A binder to this site on a HEAT repeat-containing protein from Pseudomonas had to cover hydrophobic helical surface while accommodating the charged and polar side chains scattered through it, along with the exposed backbone of a neighbouring loop. All structures here were predicted, and every statement about binding was inferred from them without experimental measurement.

Target sequence: MMNYQAPQPYNKRALEKAFASRDVKSICEALVSVALNDPDWRWAQSKCLEFLRNESPDVRGLAATCLGHIARIHRQLDKEKVLIALREHLDDNIISGQIADALDDIDMFLR

Starting nanobody sequence: QLQLVESGGGLVQAGGSLRLSCTASGRAVSMGWFRQGPGKEREFVARIDGIFGGTYYADSVKGRFTISRDNAKNTLYLQMNSLKSEDTAVYYCAALSFSSDGRYVLFISWGKGTRVTVSS

Modelled complex:
């Protein structure tokens, strides 16, 4: 097995595979990477919105956080669509802090 | 949270080179370098995604700086070549990681910084 010390190029196929998995860790890692690194904010937004409905509260909470990151990084989202989706989770006590943080980010960066 | 220790800063002549190192106490999903020059705001320099790959550079350093990582040592490097006086700054290592309690909550950790001075 090769020892990889040099940086690997951005691997969108590995991201797509992680999103297709049922593994919470893999999905969470992919959400962070796409929100931070992918230049296609529409694709990044669509993945976060999809996983905002995930059965795992860890995935849902991180998806909300990552929508805030997209707003901060790209200064662009489909604001009305994203706000509707986030507000559907206002009663979710497990992720309420992450929902609130995402709403604050969107308000701050998409004015 | 993650402890980050930078080293390798110092005084160097313009046109010279330095290599910065940052050792992390644990694993991060993304690591990078920021810098703060005299009288300036902290600015992004370079970042590496440790899982899905990719290196990302500020325009001001492209072609001169190279970010790399030794995963076995949890160590991030910044090779700085063709240094200019405007590269004078305190350089900060930063890491984005998940909480250690098994939840996937993100947080950012910062090092204390290492000073780089480029003399003419």
């Amino acid at each position: 097995m090769m020892n990889y010390q040099a940086p690997q190029p951005y691997n969108k196929r590995a991201l797509e595979k992680a999103f297709a998995s049922r593994d919470v860790k893999s999905i969470c890692e992919a959400l962070v990477s796409v929100a931070l690194n992918d230049p296609d904010w529409r694709w990044a937004q669509s993945k976060c919105l999809e996983f905002l409905r995930n059965e795992s509260p860890d995935v849902r909470g991180l998806a909300a956080t990552c929508l805030g990151h997209i707003a901060r990084i790209h200064r662009q989202l489909d604001k009305e669509k994203v706000l509707i989706a986030l507000r559907e989770h206002l009663d979710d006590n497990i992720i309420s802090g992450q929902i609130a943080d995402a709403l604050d980010d969107i308000d701050m960066f998409l004015r | 949270q993650l402890q980050l220790v930078e080293s390798g800063g110092g005084l160097v002549q313009a046109g010279g080179s330095l290599r910065l190192s940052c050792t992390a106490s644990g694993r991060a999903v993304s690591m990078g370098w920021f810098r703060q020059g005299p009288g300036k705001e902290r600015e992004f320099v370079a970042r590496i995604d440790g899982i899905f790959g990719g290196t990302y550079y500020a325009d001001s350093v492209k072609g001169r700086f190279t970010i790399s990582r030794d995963n076995a040592k949890n160590t991030l490097y910044l090779q700085m070549n063709s240094l200019k006086s405007e590269d004078t700054a305190v350089y900060y290592c930063a890491a984005l990681s998940f909480s250690s309690d098994g939840r996937y909550v993100l947080f950012i950790s910062w090092g204390k910084g290492t000073r780089v001075t480029v003399s003419s």

Residues were numbered sequentially along each chain, without an antibody numbering scheme. All mutations were in the nanobody. Each design was made from, and compared with, the best one so far, called the working design, which was initially the starting sequence.

The first design changed aspartate 49 to glutamate and leucine 106 to phenylalanine. Asp49 had hydrogen-bonded to target Ser33 and Asn37, while Leu106 lay against target Val32 and Leu62. Predicted binding was much weaker, and both mutations were discarded. No reliable binding geometry emerged. Each mutation kept the character of its side chain but enlarged it, so limited room at either site was a possible cause.

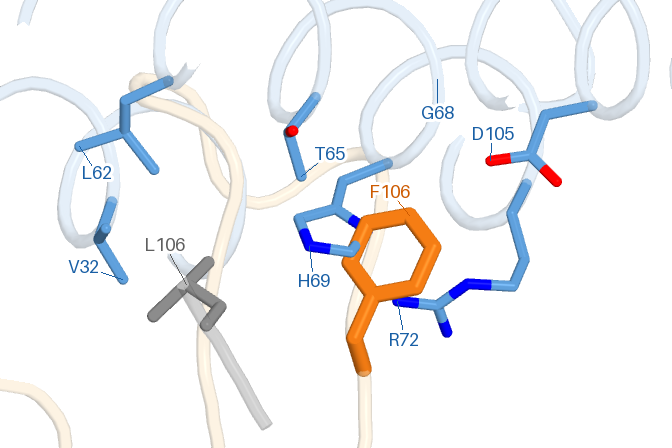
Leucine 106 to phenylalanine, overlaid on the earlier pose near target Val32, Leu62 and His69, with the old side chain gray, the new one orange and target residues blue. Here and below, any dashes link polar atoms that lie close in one sampled model; the text follows the consensus of the predictions, so the two can differ.

The next design combined aspartate 49 to threonine with glycine 54 to methionine. Asp49 had bonded to target Ser33 and Asn37, and Gly54 shared a backbone hydrogen bond with target Gln8. The design ranked far lower and could not be placed with confidence. Threonine may have lacked the reach or charge of aspartate, or methionine may have disfavoured a backbone shape available to glycine.

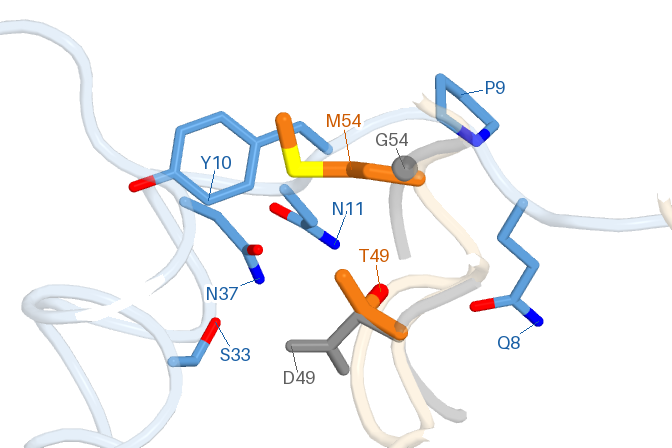
Glycine 54 to methionine and aspartate 49 to threonine, overlaid on the earlier pose near target Gln8, Ser33 and Asn37.

Tyrosine 56 to asparagine was paired with tyrosine 104 to arginine. Tyr56 had rested on target Asn37, and Tyr104 covered target Val24, Lys25, Cys28 and Asp58. The predicted effect was strongly negative, and the interface became uncertain. Although arginine could in principle pair with target Asp58, losing one or both aromatic faces probably outweighed any such attraction.

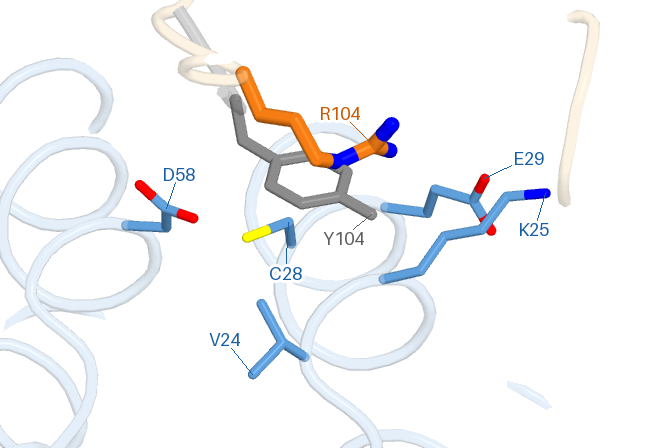
Tyrosine 104 to arginine, with target Val24, Lys25, Cys28 and Asp58.

Another design carried aspartate 49 to arginine, isoleucine 51 to phenylalanine and phenylalanine 98 to histidine. On the target, Asp49 had bonded to Ser33 and Asn37, Ile51 touched Glu29, and Phe98 sat among Cys28, Glu29, Val32 and Leu62. It was predicted to bind much more weakly. No dependable complex was available to distinguish among the plausible causes: charge reversal, added bulk and a more polar ring on a largely hydrophobic patch.

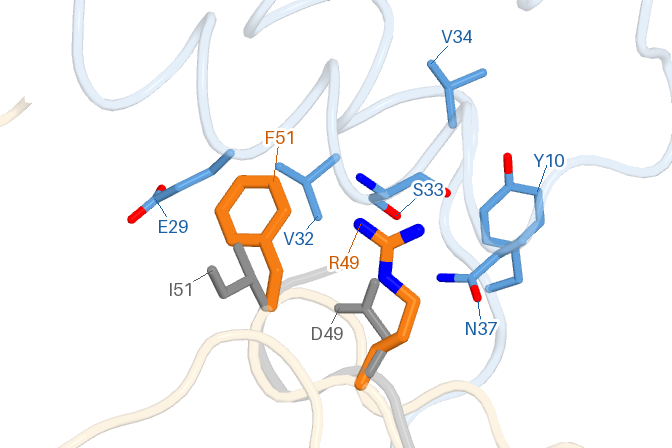
Aspartate 49 to arginine and isoleucine 51 to phenylalanine, overlaid on the earlier pose near target Glu29, Ser33 and Asn37.

Valine 29 to methionine was tried with leucine 96 to isoleucine. Val29 had only grazed target Val32, whereas Leu96 leaned on target Leu36. The pair was predicted to be severely damaging, leaving the nanobody's position unresolved. The original contacts did not explain so large a loss from mutations that kept both sites hydrophobic.

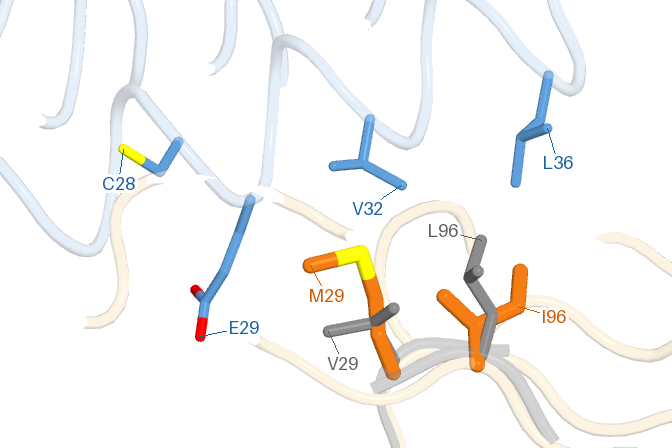
Leucine 96 to isoleucine and valine 29 to methionine, overlaid on the earlier pose near target Val32 and Leu36.

The following design joined glycine 54 to leucine with tyrosine 104 to glutamine. Gly54 had paired with the backbone of target Gln8, and Tyr104 lay across the target patch around Val24 and Cys28. It ranked far lower, with no trustworthy arrangement of the two chains. Leucine could have strained the glycine-containing turn, and glutamine offered less flat packing surface than tyrosine.

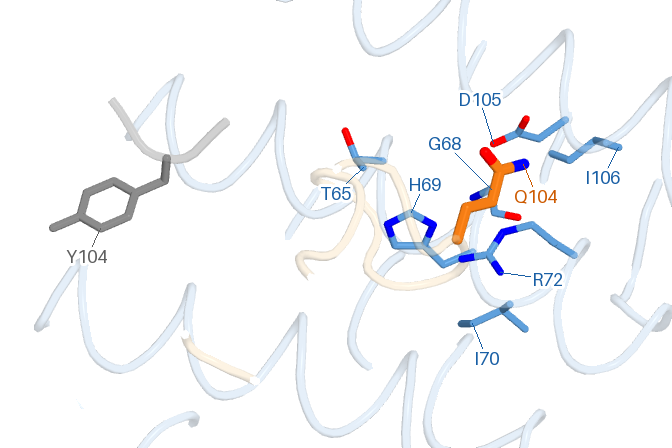
Tyrosine 104 to glutamine, overlaid on the earlier pose near target Thr65, His69 and Arg72.

Arginine 47 to leucine came next, together with leucine 96 to phenylalanine. Arg47 had hydrogen-bonded to target Asn37, and Leu96 contacted the adjacent Leu36. Predicted binding was far weaker, and new contacts could not be assigned. A leucine side chain could not replace the hydrogen bond, and phenylalanine may have fitted poorly against target Leu36; either might have been responsible.

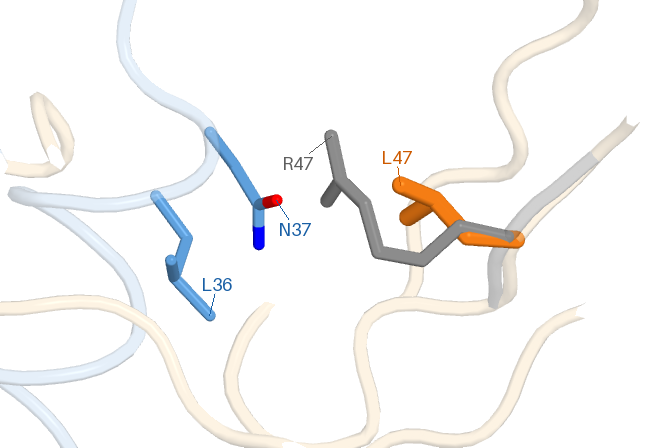
Arginine 47 to leucine, overlaid on the earlier pose near target Leu36 and Asn37.

A further design introduced arginine 47 to threonine, threonine 55 to histidine and tyrosine 56 to histidine. Arg47 and Tyr56 had both engaged target Asn37, while Thr55 met target Pro7. The predicted effect was large and negative, with no well-defined complex. Shortening two partners of target Asn37 at once may have left its amide poorly supported, though the mutation at position 55 could also have contributed.

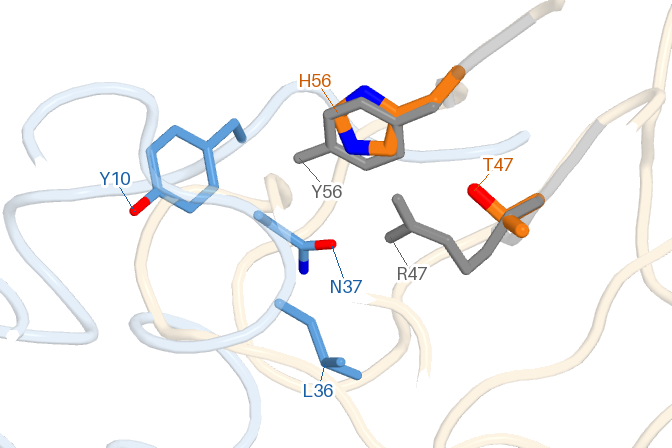
Tyrosine 56 to histidine and arginine 47 to threonine, overlaid on the earlier pose near target Tyr10, Leu36 and Asn37.

Glycine 50 to valine, glycine 53 to aspartate and serine 97 to tyrosine were then combined. Gly53 had brushed target Gln8, Pro9 and Tyr10, and the other two made no consistent contact. The design was predicted to bind far more weakly, and its placement was doubtful. Direct contacts offered little explanation, which left altered loop shape or crowding as possibilities.

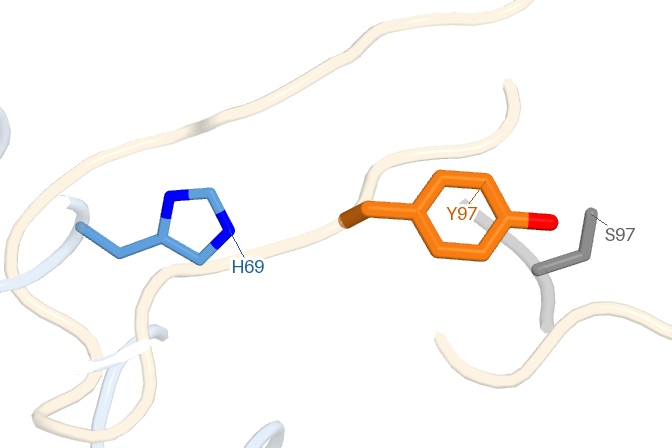
Serine 97 to tyrosine, overlaid on the earlier pose near target His69.

Serine 30 to threonine accompanied phenylalanine 52 to tyrosine. Ser30 had scarcely reached target Leu36. Phe52 nestled among target Ala14, Leu15, Ala18, Glu29, Ala30 and Ser33, and its backbone bonded to that of target Asn11. This design ranked much lower and gave no credible interface. An added hydroxyl could have been costly in that alanine-rich pocket, although the threonine was not ruled out as a cause.

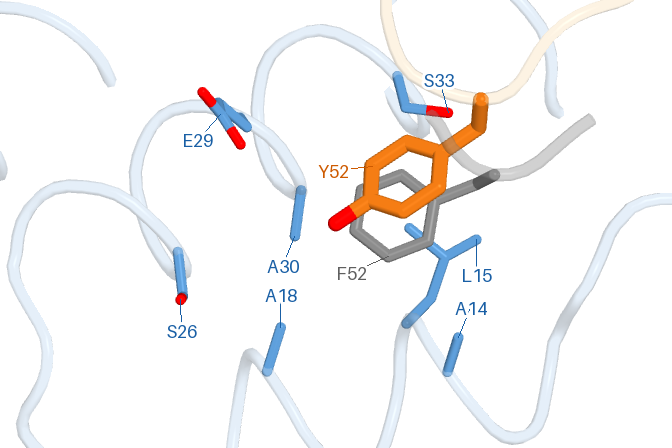
Phenylalanine 52 to tyrosine, with target Ala14, Leu15, Ala18 and Ala30.

Phenylalanine 52 to tryptophan was tested with leucine 96 to phenylalanine. The old residues had occupied the target's alanine-rich pocket and touched its Leu36, respectively. The combination was predicted to be highly damaging, and the binding mode was unclear. The indole may have been too large for the pocket, but Phe96 had also appeared in an earlier rejected design.

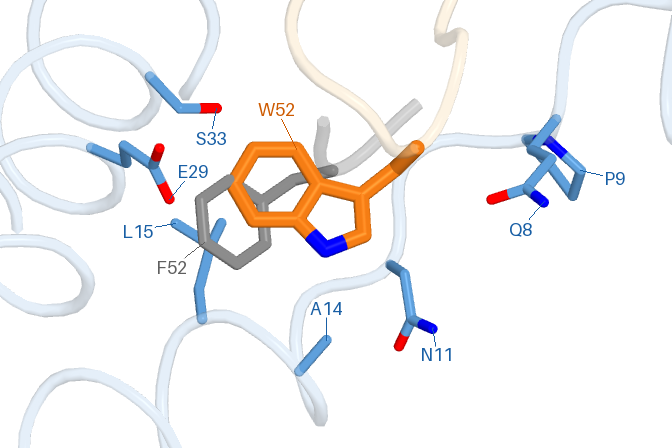
Phenylalanine 52 to tryptophan, overlaid on the earlier pose near target Asn11, Ala14, Leu15 and Ser33.

With the starting sequence still the working design, valine 29 to leucine was combined with isoleucine 51 to valine. Val29 had made marginal contact with target Val32, and Ile51 lay against target Glu29. The design was predicted to bind more tightly and became the working design. Leu29 now packed against target Val32, while Val51 preserved the contact with target Glu29. Leucine's extra reach plausibly closed a small gap, although neither mutation was tested alone.

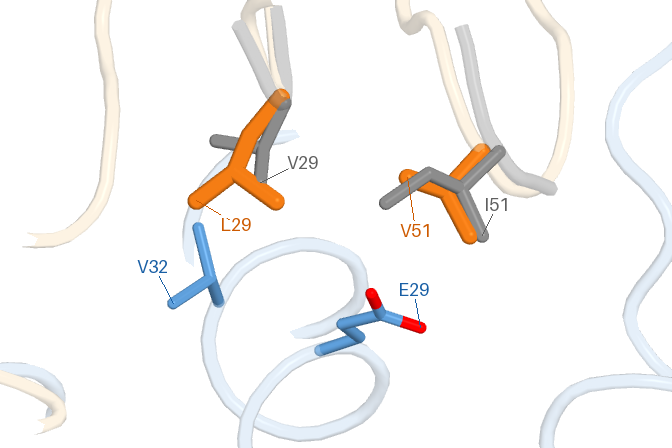
Isoleucine 51 to valine and valine 29 to leucine, with target Glu29 and Val32.

On this background, phenylalanine 52 to leucine was paired with glycine 53 to tyrosine. Phe52 had filled the alanine-rich pocket, and Gly53 skimmed target Gln8, Pro9, Tyr10 and Asn37. Predicted binding was much weaker, so the pair was dropped. The model settled on no convincing orientation. Leucine may have underfilled the pocket, or tyrosine may have crowded the target loop.

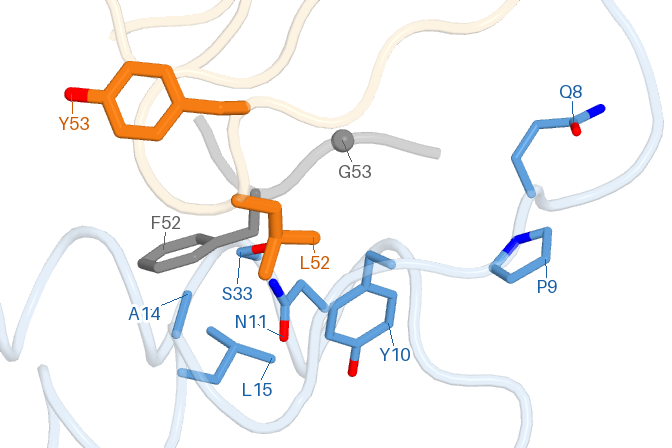
Phenylalanine 52 to leucine and glycine 53 to tyrosine, with target Gln8, Tyr10, Ala14 and Leu15.

The next design changed serine 30 to glutamate and glycine 50 to leucine. Neither old residue had a persistent target contact in the working design. The predicted effect was positive, and both mutations were carried forward. Glu30 formed a hydrogen bond to target Asn37, and binder Leu29 gained contact with target Glu29. The longer carboxylate side chain probably reached an amide that serine could not. Leu50 found no regular partner on the target, though it might have influenced loop shape.

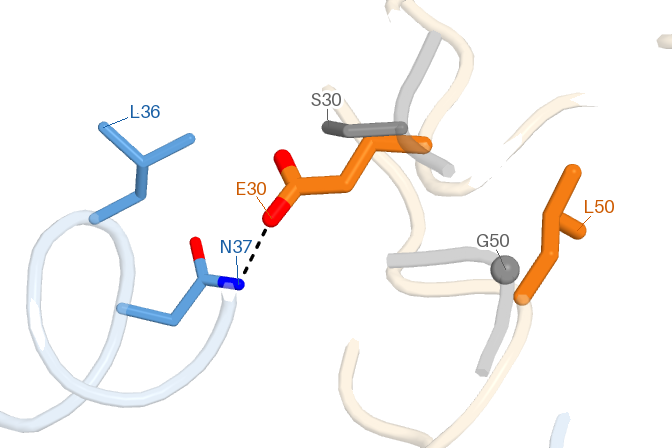
Serine 30 to glutamate and glycine 50 to leucine, with target Leu36 and Asn37.

Leucine 96 to valine, phenylalanine 107 to tyrosine and isoleucine 108 to phenylalanine followed. By then Leu96 only grazed target Val32 and Leu36, and the other two lacked stable contacts. The set was predicted to be advantageous and entered the working design. Val96 settled against target Leu36, Phe108 reached target His69, and binder Arg27 gained a salt bridge with target Glu29; Tyr107 stayed without a lasting contact. A better fit at position 96 and wider aromatic coverage at 108 could each have helped.

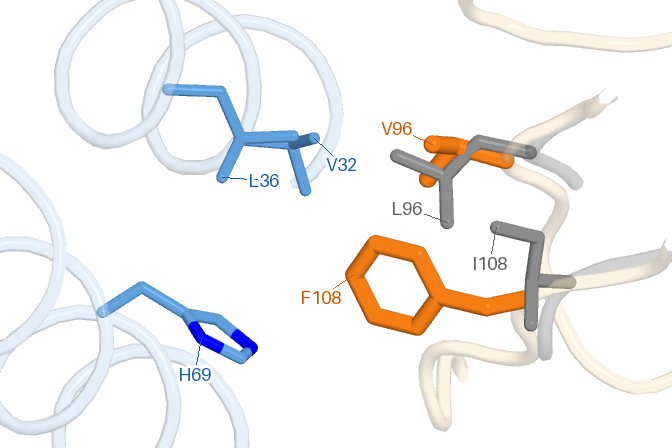
Leucine 96 to valine and isoleucine 108 to phenylalanine, with target Val32, Leu36 and His69.

Glutamate 30 to serine and valine 96 to leucine then restored two starting residues. Glu30 had bonded to target Asn37, and Val96 rested on target Leu36. The design ranked lower and was set aside. Ser30 lost the hydrogen bond, Leu96 made only glancing contact with target Val32 and Leu36, and binder Phe108 left target His69. This suggested that Glu30, Val96 or both contributed, perhaps partly by seating the rest of the interface.

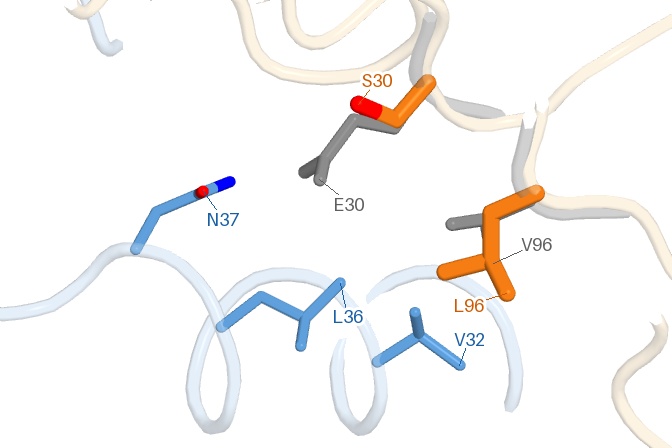
Valine 96 to leucine and glutamate 30 to serine, with target Val32, Leu36 and Asn37.

Glutamate 30 to serine and valine 96 to leucine were also combined with tyrosine 104 to phenylalanine. The first two had contacted target Asn37 and Leu36, and Tyr104 covered target Val24, Lys25, Cys28 and Asp58. Predicted binding was weaker than for the working design, which was retained. Phe104 kept the same packing partners, but the preceding design's losses recurred, and binder Arg103 lost its salt bridge with target Asp58. The ring therefore seemed sufficient for packing, while any cost of removing the hydroxyl remained unclear.

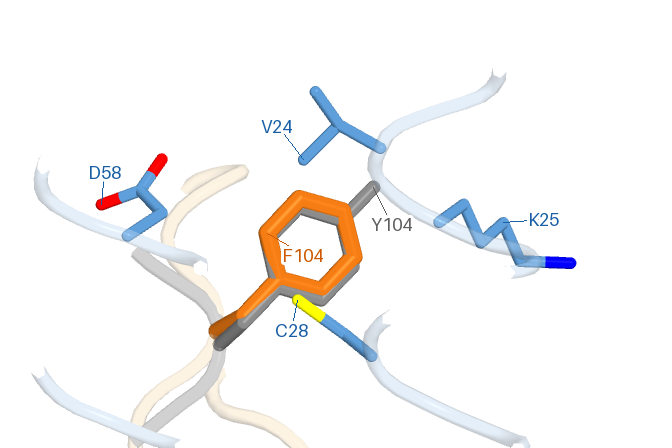
Tyrosine 104 to phenylalanine, with target Val24, Lys25, Cys28 and Asp58.

The best design overall thus carried Leu29, Glu30, Leu50, Val51, Val96, Tyr107 and Phe108. It was predicted to bind far more tightly than the starting nanobody, with a confidently modelled interface.

Final sequence: QLQLVESGGGLVQAGGSLRLSCTASGRALEMGWFRQGPGKEREFVARIDLVFGGTYYADSVKGRFTISRDNAKNTLYLQMNSLKSEDTAVYYCAAVSFSSDGRYVLYFSWGKGTRVTVSS

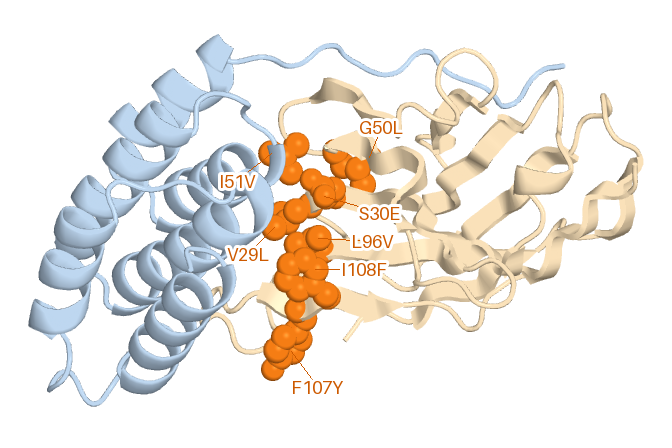
The whole final complex, with the target pale blue, the binder pale orange and side chains that differ from the start as orange spheres.

Taken together, the predictions favoured a binder that joined hydrophobic packing to a polar cluster around target Asn37. Binder Phe52 filled the alanine-rich pocket, while Phe98, Leu106 and an aromatic ring at 104 covered target Val24, Cys28, Val32 and Leu62. Binder Glu30, Arg47 and Asp49 hydrogen-bonded to target Asn37, with Tyr56 alongside, and the backbones of Phe52 and Gly54 held the target loop. The higher-ranking designs added leucine at 29, compact valines at 51 and 96, and an aromatic side chain at 108, with binder Arg27 and Arg103 meeting target Glu29 and Asp58 in the final model.

The predictions disfavoured designs that resized Phe52 or made it more polar, replaced Arg47 or Asp49, put polar residues in place of the aromatics at 56, 98 or 104, or added side chains to Gly53 or Gly54. Residues larger than valine at 96 also appeared only in lower-ranking designs. Because mutations always came in groups, these preferences were better supported as combinations than as rules for single positions.